A minibinder against a Bacteroidota sorting domain

A phenylalanine projects from an exposed strand of the target, a secretion system C-terminal sorting domain-containing protein from unclassified Bacteroidota. The 65-residue starting binder pairs its first strand with that strand and brings the end of its helix alongside the ring. All structures and binding effects here are model predictions, and experiments might show otherwise.

Target sequence, possibly one domain of the protein: MFFVLFARSRLSYPNPSSGQVTVRYALPEAAHVEMALFDMLGRRMQELASESQSARSHRLTFDTEGLSSGMYFIHMRADDFTATQAVTIVK

Starting binder: SESMAVAYFEDGKKKMVSYWMEGDREKFLIEADGVEKIYDADELSKEQVAHYKKILRKGLKILNQ

The two are predicted to dock like this:
Amino acid sequence: MFFVLFARSRLSYPNPSSGQVTVRYALPEAAHVEMALFDMLGRRMQELASESQSARSHRLTFDTEGLSSGMYFIHMRADDFTATQAVTIVK
Amino acid sequence: SESMAVAYFEDGKKKMVSYWMEGDREKFLIEADGVEKIYDADELSKEQVAHYKKILRKGLKILNQ
């Protein structure tokens, strides 16, 4: 059984607003999902999700306006499973 | 930049592998038995790297279904 989290940072183009990060993930079972962005000091920067979600692929995009360039971590908890992934934000 | 994490069962235990690049360096974050540690790929055996990459490839396949 696999819970999968995949994040991709990309520049907005051709209408240059702030950068965006797209997070794709797959839940093998319905679960309550908590997802947040943290900096390298462990500070919670942004809540990304806090809700029950169905057993399927999901996609969410968040804006990086107000975040400095650098490395961050996305932490996800889906019931008893957790996953942490690094994401690099470039401005 | 792209990164990926997969949470999975192995031998009845919950585990997680996360992968990203820092420049030309491959990085792994491994969580097992409540212990979490970051490794450079060259700190892992070739068998360990192959194992984790196999799990990551399975995760990507599921994600692209």
């Amino acid at each position: 059984m696999f819970f999968v989290l995949f994040a991709r940072s990309r520049l907005s183009y051709p209408n240059p607003s702030s950068g965006q990060v797209t997070v794709r993930y797959a839940l093998p079972e319905a679960a309550h999902v908590e997802m947040a962005l943290f900096d390298m000091l462990g500070r919670r920067m942004q809540e990304l999700a806090s809700e029950s979600q169905s057993a399927r692929s999901h996609r969410l995009t968040f804006d990086t306006e107000g975040l400095s360039s650098g490395m961050y971590f996305i932490h996800m908890r889906a019931d008893d499973f957790t996953a942490t992934q690094a994401v690099t934000i470039v401005k | 930049s792209e990164s990926m994490a997969v949470a999975y069962f192995e031998d009845g235990k919950k585990k997680m592998v996360s992968y990203w690049m820092e420049g030309d360096r491959e990085k792994f974050l491994i969580e097992a038995d409540g212990v979490e540690k970051i490794y450079d790929a060259d700190e892992l055996s070739k068998e360990q790297v192959a194992h984790y990459k196999k799990i990551l490839r399975k995760g990507l396949k599921i994600l692209n279904q």

Design 1. With S3G and F9M, the binder is predicted to bind more tightly than the start. Gly3 gives up the serine's hydrogen bonds to target Gln85 and Ala86 but stays paired with target Ala7, and Met9 takes over the ring's contact with target Phe81. Binder Ser1 and Met4 gain contacts, so the first strand may sit better. Neither mutation can be credited alone, and both carry into the running best.

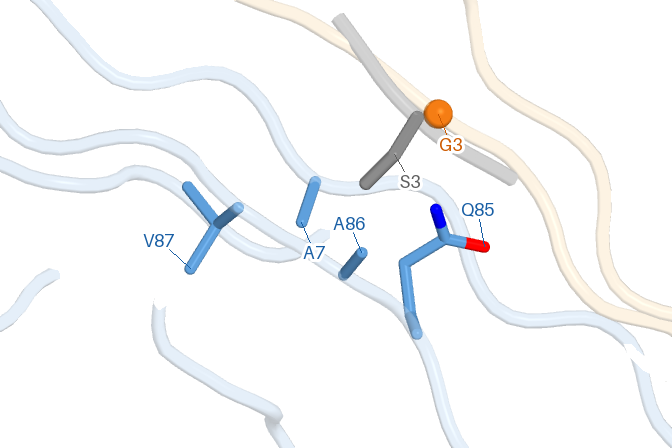
S3G by target Ala7, Gln85 and Ala86, with the old side chain gray, the new one orange and target residues blue. Only one of the repeated predictions is pictured each time, with dashes for its possible hydrogen bonds; some don't hold up in repeat predictions, and the text doesn't count them.

Design 2. L29F with L63F is expected to reduce affinity sharply. Binder position 29 meets target Thr84 either way. At the helix end, binder Leu63 lies against target Val4, Phe6, Arg24 and Tyr25, and the replacement ring misses Val4. Extra bulk at either position could be responsible.

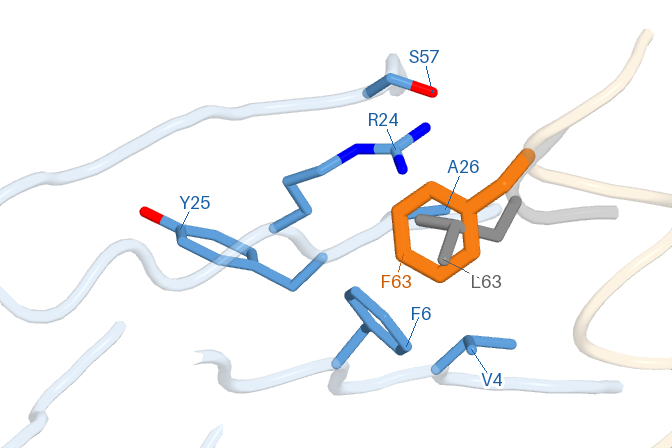
L63F among target Val4, Phe6, Arg24 and Tyr25.

Design 3. Y8G and L63Q give a design predicted to bind much more weakly. Binder position 8 only grazes the target before and after, though glycine may loosen its strand. Gln63 retains just target Val4 from the leucine's contacts, suggesting that a polar amide suits this largely hydrophobic patch poorly.

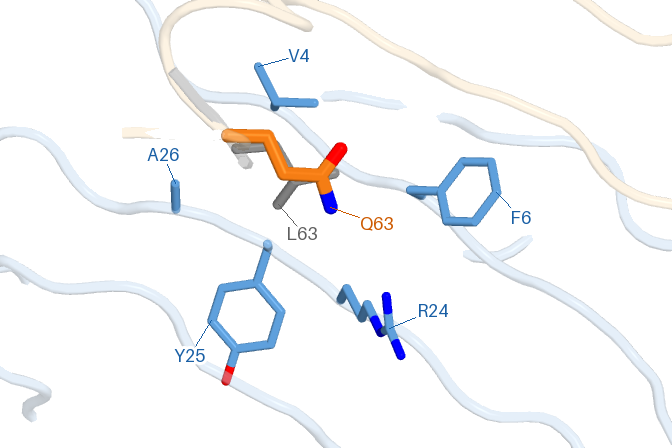
L63Q near target Val4, Phe6, Arg24 and Tyr25.

Design 4. Combining E2M and V6H is expected to reduce affinity greatly. Binder Met2 still rests on target Phe6 and Arg8 but cannot form the glutamate's salt bridge with Arg8. Binder His6 keeps target Val4 and trades Met1 for Phe2. The missing charge pair is a plausible cause, but the histidine may share responsibility.

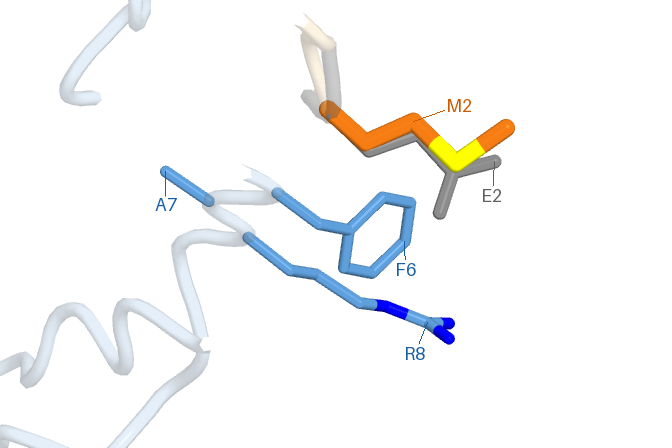
E2M beside target Phe6 and Arg8.

Design 5. K27M together with E31K is expected to enhance affinity. Binder position 27 has no lasting target contact in either form, and Lys31 hydrogen-bonds to target Thr82 just as the glutamate does. Binder Met4 gains contact with target Phe6, while binder Lys14 loses its salt bridge to target Asp80. These shifts leave the gain unexplained. Both mutations join the running best.

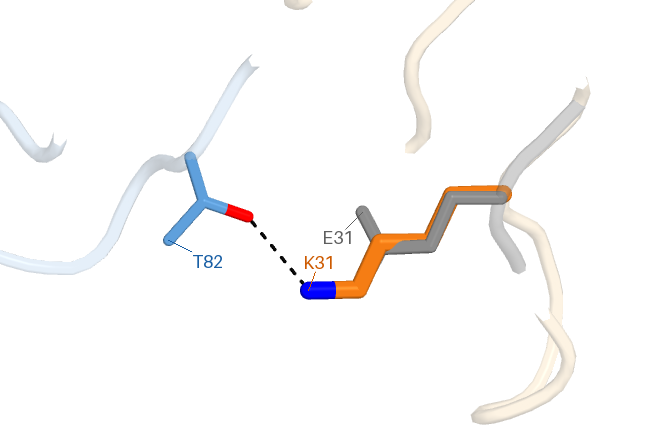
E31K next to target Thr82.

Design 6. After M4F, the binder is predicted to bind more weakly. The new ring touches target Val4 as well as Phe6, but binder Leu63 loses its backbone hydrogen bond to target Arg24. A rigid aromatic group may crowd the helix end, which uses the same patch.

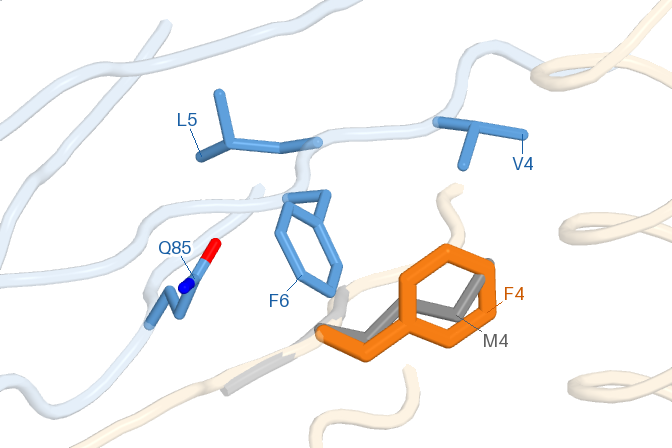
M4F facing target Val4 and Phe6.

Design 7. S1D is expected to reduce affinity considerably. Binder Ser1 pairs with target Ser9 and both hydrogen-bonds to and lies against target Thr88. Aspartate loses all of this and merely leans on target Arg8, without a salt bridge. The strand's tip seems better anchored by a small, neutral residue.

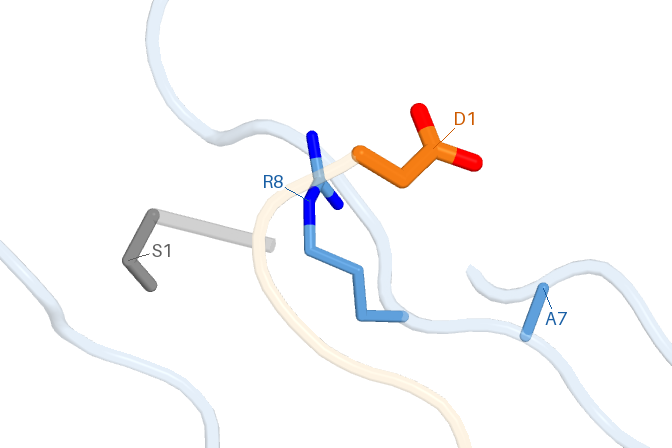
S1D near target Ala7 and Arg8, with the old binder laid onto the new pose.

Design 8. M4L yields a binder predicted to bind more tightly. Leu4 keeps the methionine's contact with target Phe6, adds target Val4 and makes a backbone hydrogen bond to target Gln85. Farther off, binder Glu36 bonds to target Thr84. Phenylalanine also reaches Val4, so leucine's advantage probably lies in doing so compactly, without disturbing binder Leu63. This becomes the running best.

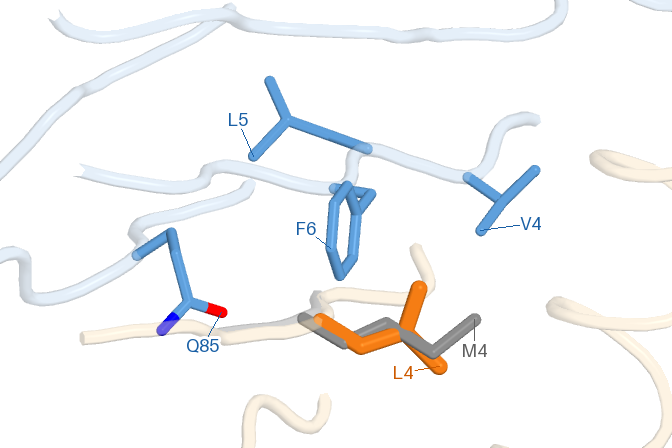
M4L with target Val4, Phe6 and Gln85.

Design 9. L63K is expected to reduce affinity steeply. Binder Lys63 holds on to target Phe6 but loses Val4, Tyr25 and the backbone bond to Arg24, and it brings a positive charge close to that arginine. Lost packing and repulsion probably both contribute.

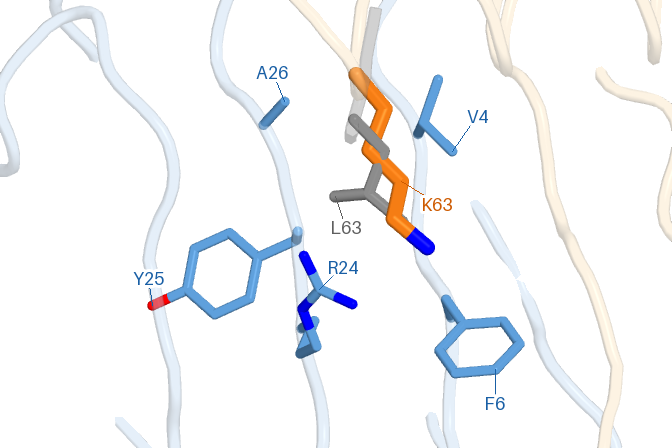
L63K near target Val4, Phe6, Arg24 and Tyr25.

Design 10. With W20D, the design is predicted to bind far more weakly. Binder Trp20, on the second strand, covers target Ala86, whereas the short aspartate only brushes Gln85 and Ala86. Replacing a broad nonpolar surface with a charge likely leaves this edge of the interface poorly packed.

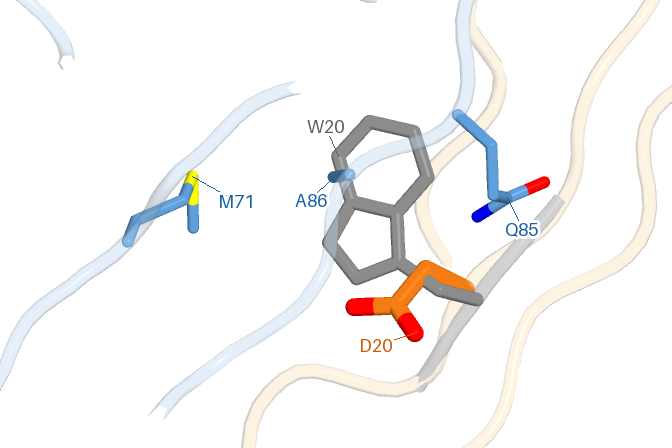
W20D near target Met71, Gln85 and Ala86.

Design 11. W20I plus L63F is expected to reduce affinity by a wide margin. Binder Ile20 still reaches target Ala86. Binder Phe63 gains target Ala26 but loses Phe6 and the backbone bond to Arg24, and binder Asn64 lets go of that arginine too. The helix end looks unsettled, although the smaller residue at 20 may also matter.

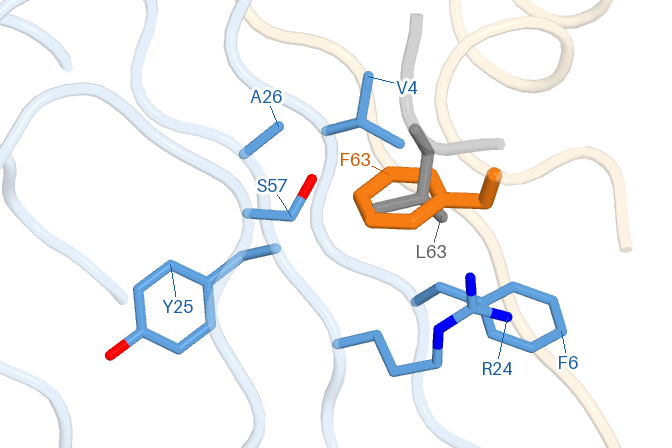
L63F among target Val4, Phe6, Arg24, Tyr25 and Ala26.

Design 12. S1D, now on the running best that carries Leu4, is predicted to bind more weakly. The aspartate finds no stable contact to replace the serine's hold on target Ser9 and Thr88. Binder Gly3 also unpairs from target Ala7, as though the strand were fraying from its tip.

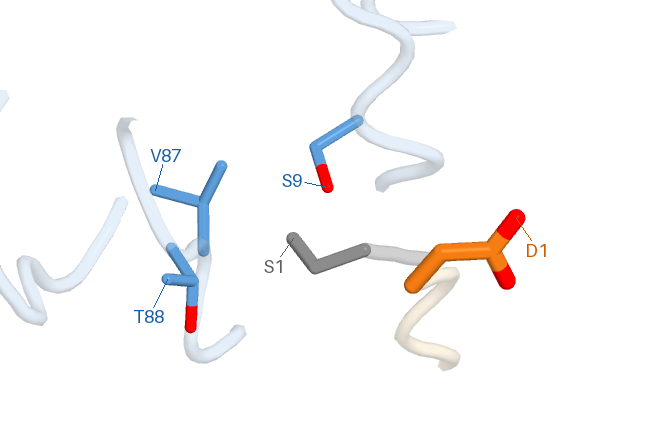
S1D by target Ser9, Val87 and Thr88.

Design 13. A5S with E22M is expected to leave affinity about unchanged. Binder Ser5 stays paired with target Leu5 and adds hydrogen bonds to target Thr84 and Gln85, while binder Met22 loses the glutamate's contact with target Met71. The effects may cancel, or both may be small. The running best stays as it is.

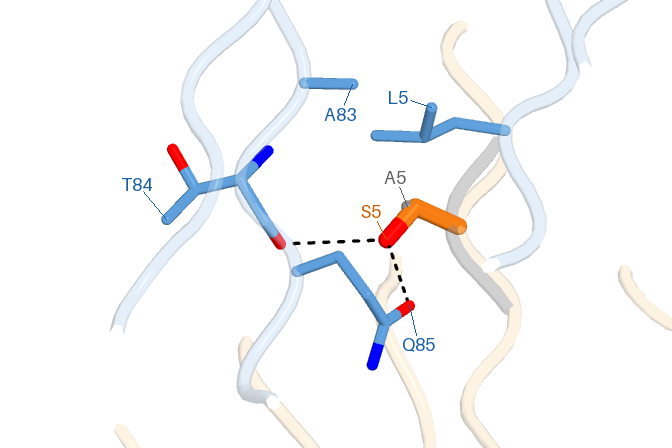
A5S beside target Leu5, Thr84 and Gln85.

Design 14. S1D and L63Y together are predicted to make the design bind much more weakly. Binder Asp1 again abandons target Ser9 and Thr88. Binder Tyr63 hydrogen-bonds to target Arg24 and keeps Tyr25 but leaves Val4 and Phe6. Since S1D is unfavorable alone, the tyrosine's share is uncertain.

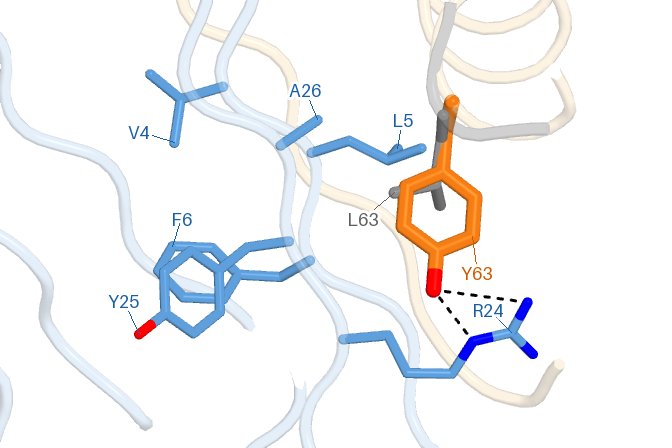
L63Y near target Val4, Phe6, Arg24 and Tyr25.

Design 15. Pairing M9F with E22R is expected to reduce affinity. The restored binder Phe9 keeps target Phe81 and pairs with the backbone of target Met1, but loses the methionine's contact with target Phe2. Binder Arg22 leaves target Met71. Flexible methionine may fit better between the two target rings, though this design does not isolate that effect.

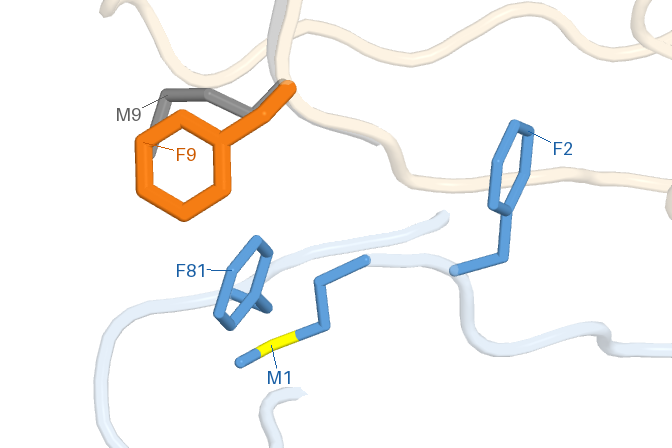
M9F among target Met1, Phe2 and Phe81.

Design 16. The A5K design is predicted to bind far more weakly. Binder Lys5 remains paired with target Leu5 and reaches Thr84 and Gln85, but the pose shifts. Binder Ser1 comes away from target Ser9 and Thr88, and the helix end bonds to target Ser57. There appears to be too little room for a long, charged side chain.

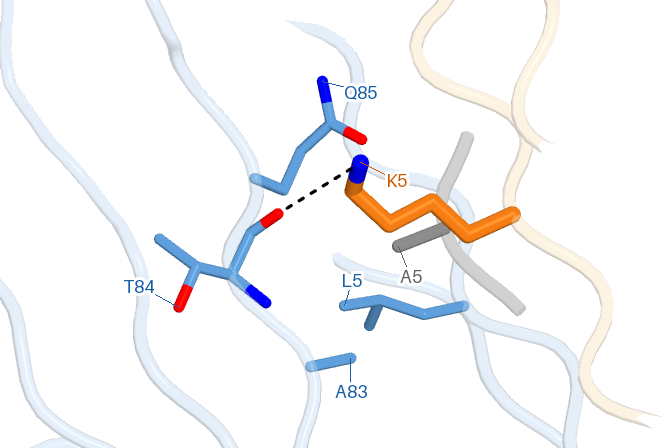
A5K against target Leu5, Thr84 and Gln85.

Design 17. A5G is expected to reduce affinity strongly. Binder Gly5 preserves the backbone bonds to target Leu5 and Gln85, yet its neighbors Leu4 and Val6 both lose target Val4. Glycine's flexibility may loosen the middle of the strand, so this position seems to need a small side chain.

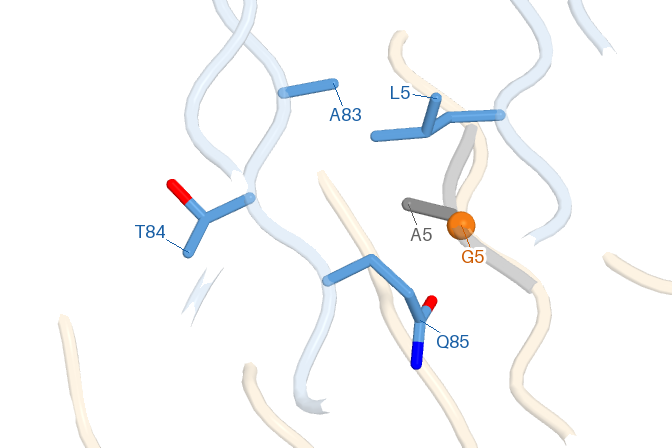
A5G alongside target Leu5, Thr84 and Gln85.

Design 18. With L63V and N64S, the binder is predicted to bind more weakly. Binder Val63 keeps all the leucine's partners, but the shorter Ser64 loses the asparagine's hydrogen bond to target Arg24. The drop is milder than in the other designs that change position 63, perhaps because valine is also compact and aliphatic.

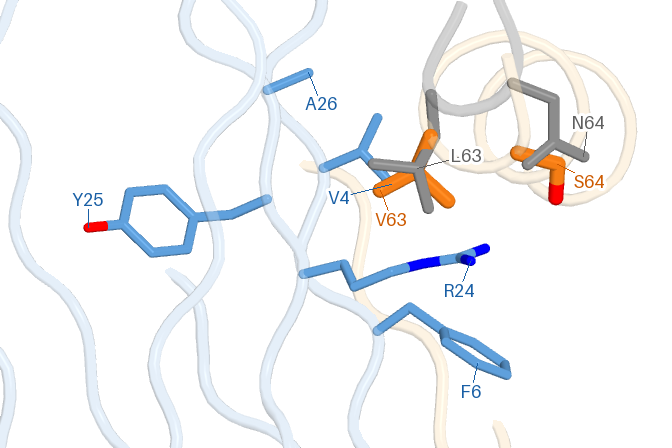
L63V and N64S by target Val4, Phe6, Arg24 and Tyr25.

Design 19. E2L with L63W is expected to reduce affinity severely. Binder Leu2 keeps target Phe6 but loses Arg8 and the salt bridge. Binder Trp63 touches only target Arg24, apparently too bulky for the patch, and binder Asn64 loses its bond there. Either mutation could account for the decline.

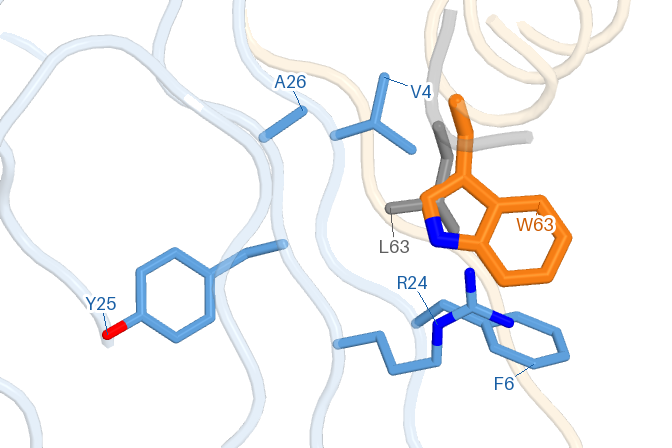
L63W near target Val4, Phe6, Arg24 and Tyr25.

The best overall is design 8, which carries S3G, M4L, F9M, K27M and E31K. It has a confidently modelled interface and is predicted to bind far more tightly than the start.

Final binder: SEGLAVAYMEDGKKKMVSYWMEGDREMFLIKADGVEKIYDADELSKEQVAHYKKILRKGLKILNQ

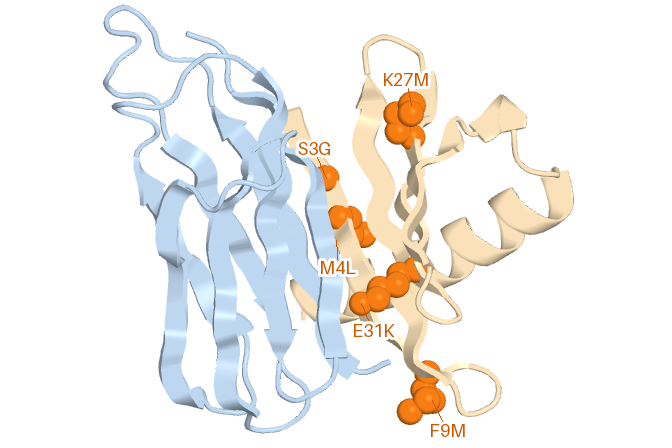
The final complex, with the target pale blue, the binder pale orange and side chains that differ from the start as orange spheres.

The predictions favor a binder whose first strand stays paired with the target from Phe2 to Ser9. Along that binder strand, they favor serine over aspartate at position 1, leucine at 4 against target Val4 and Phe6, and a small residue at 5, where alanine or possibly serine fits but glycine and lysine do not. Glu2 opposite target Arg8, along with Gly3 and Met9, is supported only by combined mutations.

Beyond that strand, the predictions favor a large hydrophobic residue such as tryptophan at binder position 20, over target Ala86, and leucine at 63, against target Val4, Phe6, Arg24 and Tyr25, with binder Asn64 bonding to Arg24. They argue against aspartate at 20, lysine at 63 and phenylalanine at 4. Aromatic residues at 63 also look unfavorable, though each appears only alongside another mutation.